# Designing a minibinder against holo-[acyl-carrier-protein] synthase

The target is holo-[acyl-carrier-protein] synthase from Bermanella.

Target sequence: MTFNLNELASEGANDLVETLPNKLKNSIHGIGTDIASVERMKLAIDRSGKAFLDRVFSKVEQQYANDSEIPFQRFAACWAMKEAAVKALGTGFRYNISFQDLELIKNEHGQPSINARGKFRELMDEKELTQCFVSISHDASYAIATVLIL

Starting binder sequence: MEEAIKAFRKFVKEQLEDKGQDDEEVLEKLVEIYRKGLEKGEEPEDVFFELKSFIRADGDLRDVVKEFQQ

Computed backbone of the complex, before any changes:
Amino acid sequence: MTFNLNELASEGANDLVETLPNKLKNSIHGIGTDIASVERMKLAIDRSGKAFLDRVFSKVEQQYANDSEIPFQRFAACWAMKEAAVKALGTGFRYNISFQDLELIKNEHGQPSINARGKFRELMDEKELTQCFVSISHDASYAIATVLIL
Amino acid sequence: MEEAIKAFRKFVKEQLEDKGQDDEEVLEKLVEIYRKGLEKGEEPEDVFFELKSFIRADGDLRDVVKEFQQ
């Protein structure tokens, strides 16, 4: 907190003061993070198989995970993204938001990106939110995802 | 064991309320499924994680009961 918008205005940027409130109104809605256990993910998939996979993950996400020598790390990353996203929106998995409303995809540069759809997308639209950004890291034991919505 | 079951019961009750499904029979059946998992020696957090995932995914918690009673 080394910067104060009133100090910026008081330094003589008269037209800047009139535009800053609109930029602040279009700022970050929320941020969420989640840590998912790779071993716990493996246990759930081992126990419930297709019933669990089809409820939580899209076919795209399942193919992505299964195209790897580390499928459970990829599944854990997808899970962490979904949990982080609903935290960032501020809803959790309430209001009929589904795991399938959030799909982890790769953009043209191979970077993780979120395909928001269904009820999650509808709530974003109602709040005039247009973007989800995600960052993911993982190792053998855990995946972490952070999601920013604006 | 009883503390873990109490926490799970609270979670399911909140989920039923959120989904508009005030059904004591479904609540008790899900709690029993959880209890049986713990009685088999499974870790409370692992059973909770699995059941929580189904409960959050399904709009009608009777479908979760059917899945775990087969």
């Amino acid at each position: 907190m080394t910067f104060n918008l009133n100090e910026l205005a008081s330094e003589g940027a008269n037209d800047l003061v009139e535009t800053l409130p609109n930029k602040l109104k279009n700022s970050i809605h929320g941020i969420g993070t989640d840590i998912a256990s790779v071993e716990r993910m493996k246990l759930a998939i081992d126990r419930s198989g297709k019933a669990f996979l089809d409820r939580v993950f899209s076919k795209v996400e399942q193919q992505y995970a299964n195209d790897s020598e580390i499928p459970f790390q990829r599944f854990a990353a997808c899970w962490a993204m979904k949990e982080a996203a609903v935290k960032a929106l501020g809803t959790g998995f309430r209001y009929n938001i589904s795991f399938q409303d959030l799909e982890l995809i790769k953009n043209e540069h191979g970077q993780p990106s979120i395909n928001a759809r269904g009820k999650f997308r509808e709530l974003m639209d109602e709040k005039e939110l247009t973007q989800c950004f995600v960052s993911i890291s993982h190792d053998a034991s855990y995946a972490i995802a952070t999601v920013l919505i604006l | 064991m009883e503390e873990a079951i109490k926490a799970f019961r609270k979670f399911v009750k909140e989920q039923l309320e959120d989904k508009g499904q005030d059904d004591e029979e479904v609540l008790e059946k899900l709690v029993e499924i959880y209890r049986k998992g713990l009685e088999k020696g499974e870790e409370p957090e692992d059973v909770f994680f699995e059941l929580k995932s189904f409960i959050r995914a399904d709009g009608d918690l009777r479908d979760v009961v059917k899945e775990f009673q087969q």

All structures and outcomes here are computed predictions, and none has been tested by experiment.

## 1. V47F

Binder V47, in helix 3, makes no steady contact with the target. What happens when V47F enlarges it?

The substitution is predicted to be deleterious, so the starting design stays. F47 does not engage the target either. A few contacts appear elsewhere, but binder D18 loses target R94 and binder E42 loses target R47. The ring may disturb the binder's own packing.

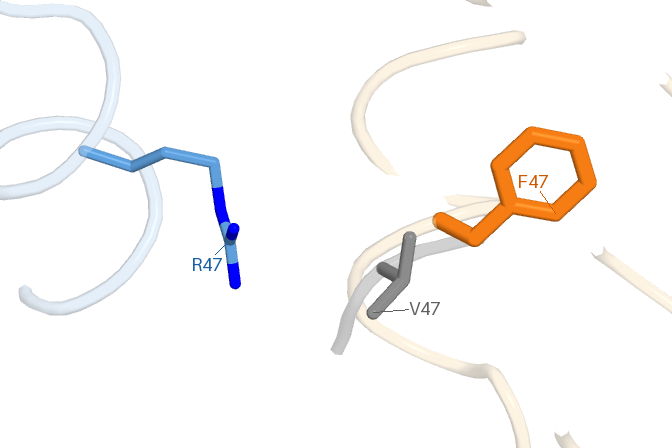
Binder V47F near target R47, with the old side chain in gray, the new one in orange and the target in blue. The close-ups each come from a single predicted structure, whose polar contacts are dashed; the discussion ignores those that don't recur across predictions.

## 2. E50P

Binder E50, in helix 3, lies against target A44 and R47, forming a salt bridge with R47 and a hydrogen bond to S48. How does E50P fare?

It comes out far behind in the prediction and is dropped. The binder can no longer be placed reliably on the target. Proline removes the carboxylate and probably also distorts the helix.

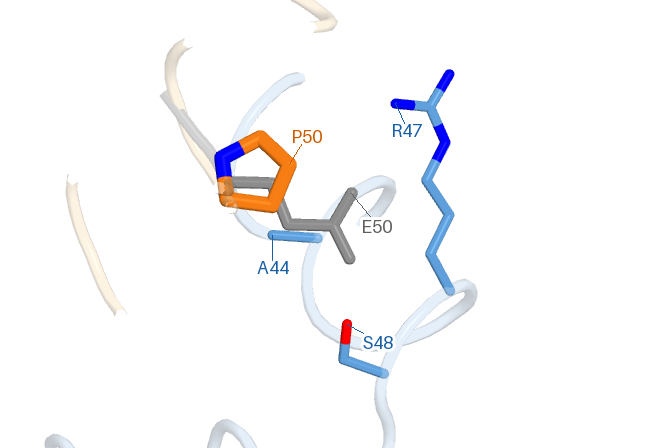
Binder E50P with target A44, R47 and S48.

## 3. F49A

Binder F49, also in helix 3, nestles among target R40, M41, A44 and W79. What follows when F49A trims it to a methyl group?

The calculation strongly disfavors the change, and F49 stays. No dependable binding arrangement emerges, which suggests that the ring is a hydrophobic anchor that alanine is too small to replace.

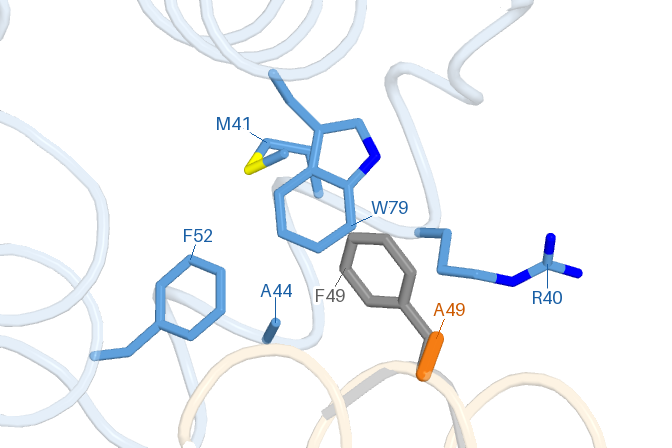
Binder F49A, laid onto the earlier design's pose, with target R40, M41, A44, F52 and W79.

## 4. F54K

Further along helix 3, binder F54 rests on target S48, A51, F52 and R55. What does a flexible, charged side chain do here in F54K?

F54K is computed to be highly unfavorable and is discarded. The binder's placement becomes uncertain. Lysine probably gives up the ring's packing while bringing a positive charge close to target R55.

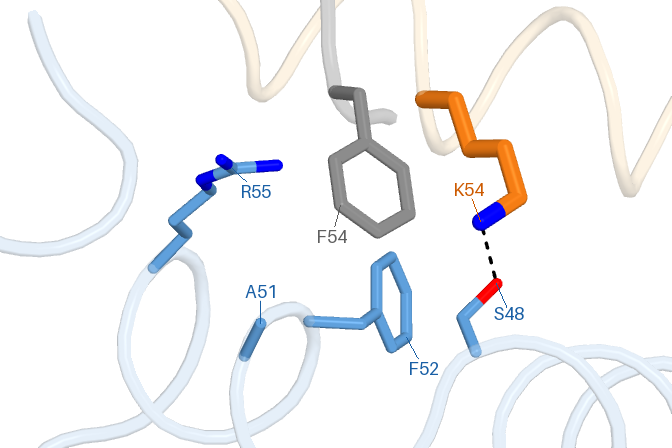
Binder F54K with target S48, A51, F52 and R55.

## 5. E42G

From the loop before helix 3, binder E42 touches target R47 and forms a salt bridge with it. What if E42G removes the side chain?

The variant comes out behind in the prediction and is not kept. G42 has no lasting contact with the target. The lost interaction, or a looser loop, may account for the cost.

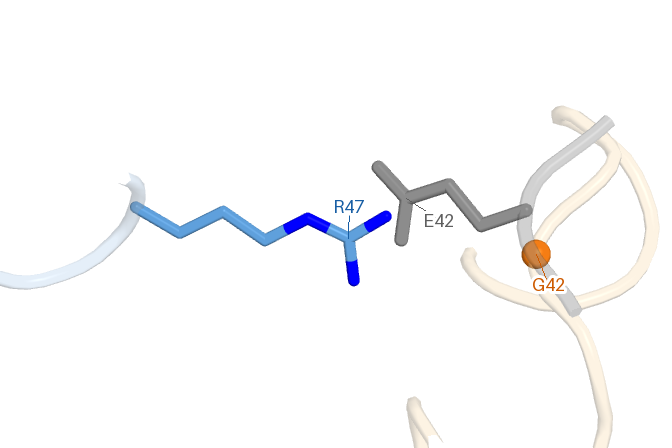
Binder E42G with target R47.

## 6. V47I

This step returns to binder V47, which has no steady partner on the target. How does V47I, one carbon larger, compare?

It is predicted to be neutral, and the starting design remains the best design so far. I47 also stays out of the interface. Together with step 1, this suggests room for a modest aliphatic change but less for a ring.

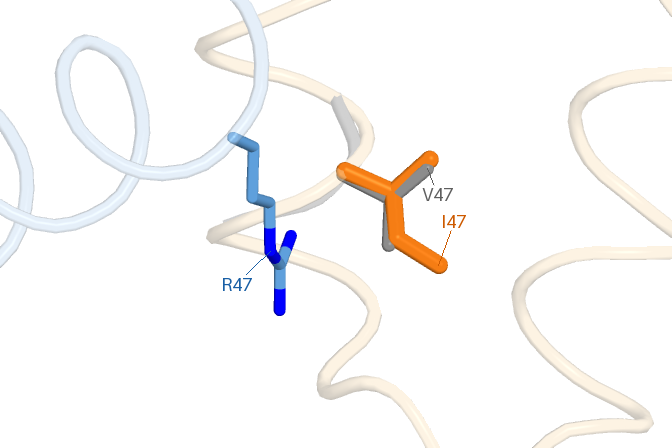
Binder V47I near target R47.

## 7. F49Y

F49Y adds a hydroxyl to the binder ring that sits among target R40, M41, A44 and W79. What difference does it make?

The substitution is predicted to be strongly deleterious and is set aside. As with alanine, there is no trustworthy model of the complex. The site seems to need a ring, yet may lack the space or hydrogen-bond partner for a hydroxyl.

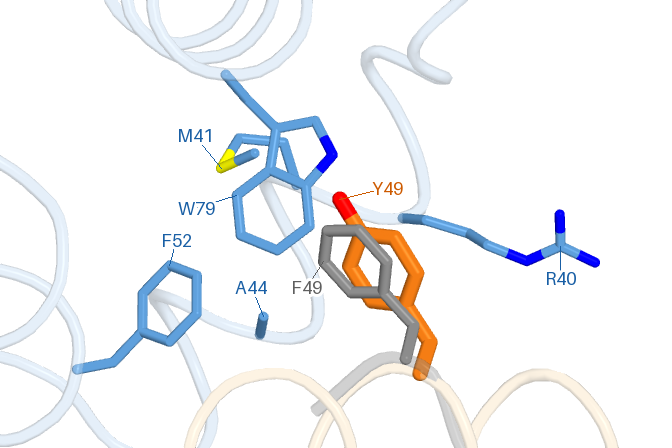
Binder F49Y with target R40, M41, A44, F52 and W79.

## 8. S53A

Binder S53, in helix 3, sits against target F52 and W79. What happens when S53A takes away its hydroxyl?

The calculation strongly favors it, making this the best design so far. A53 touches the same rings, while binder E67, in helix 4, loses its salt bridge to target R55. Alanine probably avoids the cost of burying a polar group against aromatic side chains, and it also suits a helix better than serine.

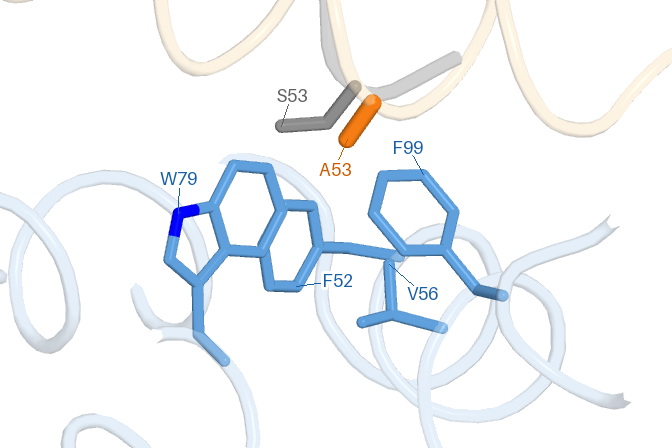
Binder S53A with target F52, V56, W79 and F99.

## 9. E45D and E50T

In helix 3, binder E45 only grazes target R40, while binder E50 engages target A44, R47 and S48. What comes of shortening both with E45D and E50T?

The pair is computed to be unfavorable, and neither is kept. D45 still grazes target R40, but T50 only brushes target A44 and S48, without the salt bridge or hydrogen bond. Binder D46 also loses its packing against target L43. The loss at position 50 is a plausible cause, though the two substitutions are not tested separately.

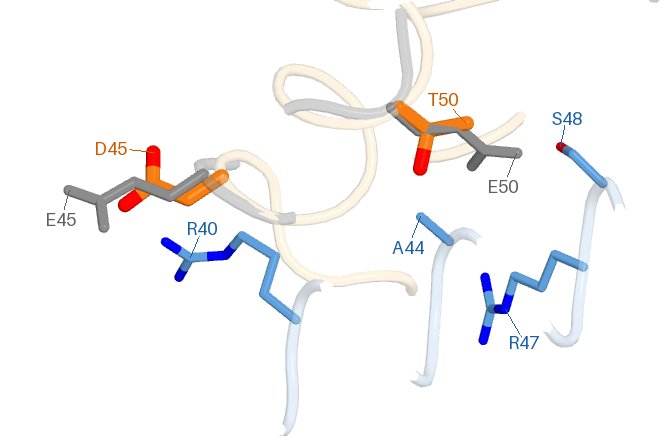
Binder E45D and E50T with target R40, A44, R47 and S48.

## 10. E42Q and R56Y

Binder E42 pairs with target R47. Binder R56, in helix 3, forms a salt bridge with target E83 and leans on F93 and F99. How does the design respond when E42Q and R56Y remove both charges?

It comes out ahead in the prediction, and both substitutions join S53A. Q42 still lies against target R47, and Y56 against target F93 and F99, while binder K52 takes over the salt bridge to target E83. A ring may suit those phenylalanines better than arginine does, but neither substitution can be credited alone.

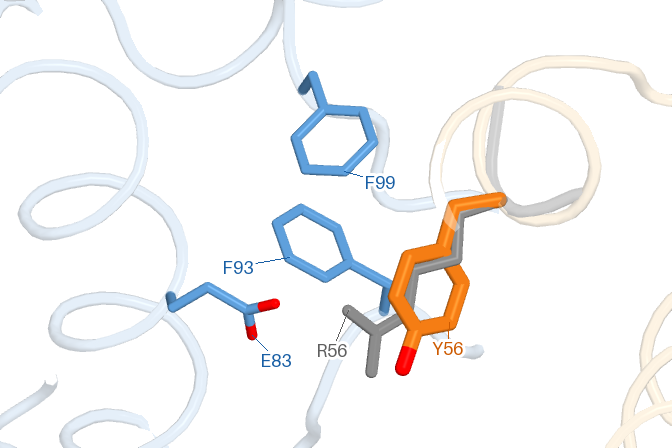
Binder R56Y with target E83, F93 and F99.

## 11. Q15Y

Binder Q15, in helix 1, makes only glancing contact with target F93. What does an aromatic ring do there in Q15Y?

The result is computed to be highly unfavorable, so Q15 stays. Y15 still hardly reaches target F93. In the loop after helix 3, binder D58 trades its salt bridge with target R55 for a hydrogen bond to target S98 and approaches the like-charged target D101. This indirect shift may explain the penalty.

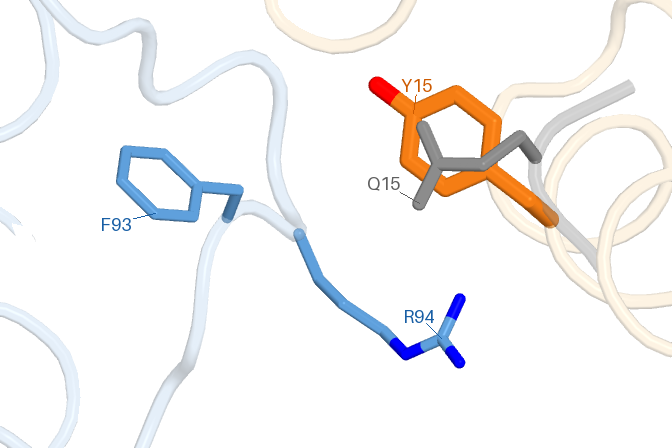
Binder Q15Y with target F93 and R94.

## 12. Q42H and Y56F

Binder Q42 touches target R47, and binder Y56 touches target F93 and F99. Where do Q42H and Y56F together leave the design?

They are disfavored by the calculation and are not carried forward. H42 and F56 keep the same partners. Binder E67 regains its salt bridge to target R55, while binder F49 loses contact with target F52. These small shifts do not clearly explain the result or single out either substitution.

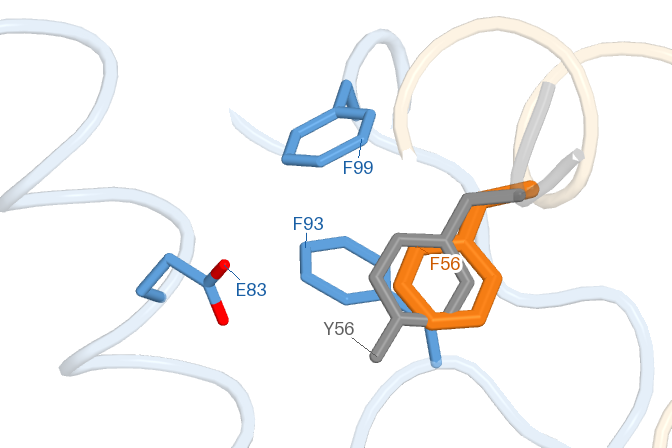
Binder Y56F with target E83, F93 and F99.

## 13. A57L

At the end of helix 3, binder A57 lies against target R55. What is the effect of a larger hydrophobic side chain, as in A57L?

The prediction puts it far behind, and alanine is retained. L57 still touches target R55, so the contacts offer no explanation. Leucine may simply be too bulky for a close fit here.

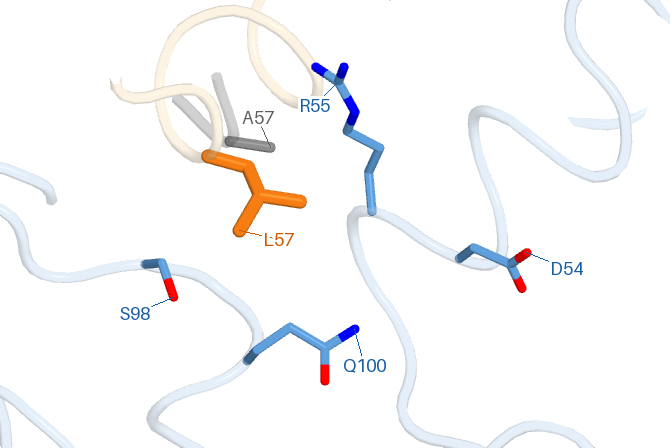
Binder A57L with target D54, R55, S98 and Q100.

## 14. F54Y

Binder F54 covers target S48, A51, F52 and R55. How does F54Y, which keeps the ring and adds a hydroxyl, turn out?

It is predicted to be deleterious and is dropped. Y54 keeps those neighbors and adds a hydrogen bond to target S48, and binder E67 again pairs with target R55. The new bond may not repay the cost of stripping water from the hydroxyl. Like step 4, this points to a preference for a nonpolar ring.

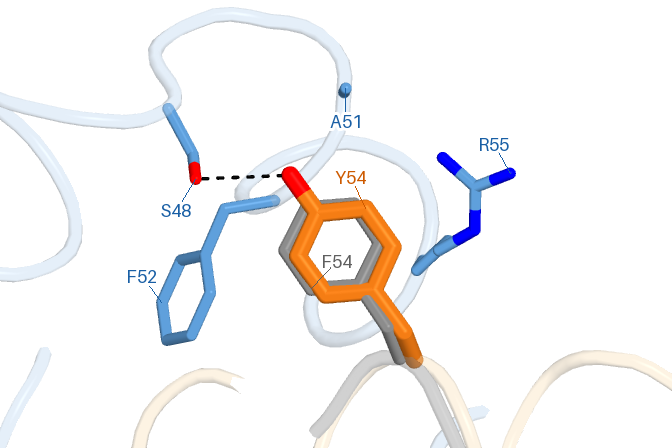
Binder F54Y with target S48, A51, F52 and R55.

## 15. Q15R and D18I

In helix 1, binder Q15 skims target F93, while binder D18 touches target R94 and hydrogen-bonds to the backbone of target Y95. What do Q15R and D18I bring?

The pair is strongly disfavored by the calculation, leaving the best design so far unchanged. R15 hydrogen-bonds to the backbone of target F93 and I97, I18 meets target R94 and N96, and binder K52 and Y56 gain contacts with target F99. As in step 11, however, binder D58 gives up its salt bridge with target R55 and bonds to target S98. That shift may outweigh the additions, though neither substitution can be blamed alone.

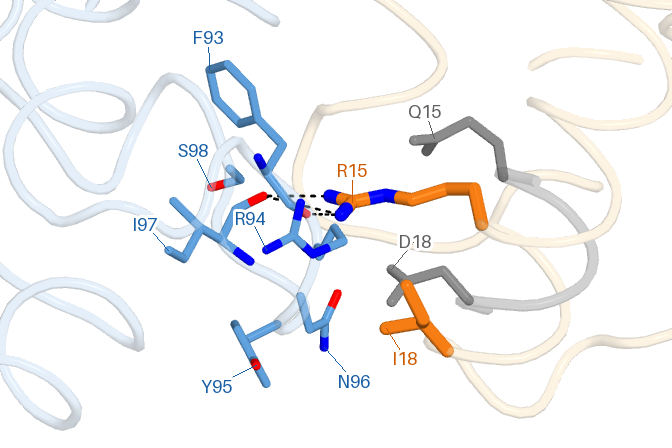
Binder Q15R and D18I with target F93, R94, Y95, N96, I97 and S98.

## 16. Y56W

Binder Y56 rests against target F93 and F99. What happens when Y56W widens the ring system?

The substitution is predicted to be beneficial and is kept. W56 holds both contacts and also reaches target W79 and E83, while binder A57 now touches target F99. The broader indole probably fills this largely aromatic patch more completely.

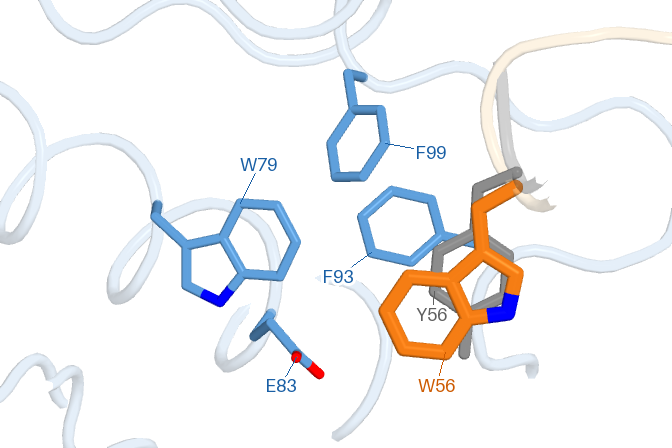
Binder Y56W with target W79, E83, F93 and F99.

## What this target wants from a binder

The best design overall carries E42Q, S53A and R56W, and comes out far ahead of the start in the prediction.

Final binder sequence: MEEAIKAFRKFVKEQLEDKGQDDEEVLEKLVEIYRKGLEKGQEPEDVFFELKAFIWADGDLRDVVKEFQQ

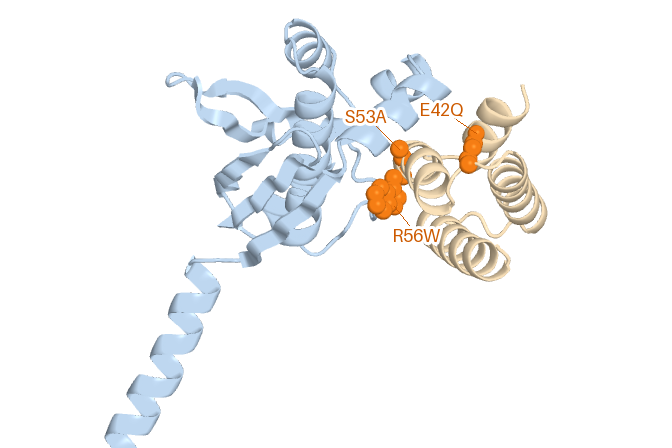
The final complex, with the target in pale blue, the binder in pale orange and side chains that differ from the start as orange spheres.

The predictions favor an interface carried by a mostly nonpolar face of binder helix 3. They prefer phenylalanine at position 49, against target M41 and W79, and at 54, against target A51, F52 and R55. Alanine suits 53 and 57, and tryptophan suits 56, where it spans target W79, F93 and F99.

Around this core, the favored design keeps polar partners for the target's arginines: binder D46 for target R40, binder Q42 and E50 for target R47, and binder D58 and E67 for target R55. In helix 1, it retains Q15 and D18 beside target F93 and R94.

The predictions argue against hydroxyls at binder positions 49, 53 and 54, losing the ring at 49 or 54, proline at 50, glycine at 42, leucine at 57, and aromatic bulk at 15 or 47. Extra contacts do not ensure better predicted binding, particularly when binder D58 loses its salt bridge to target R55.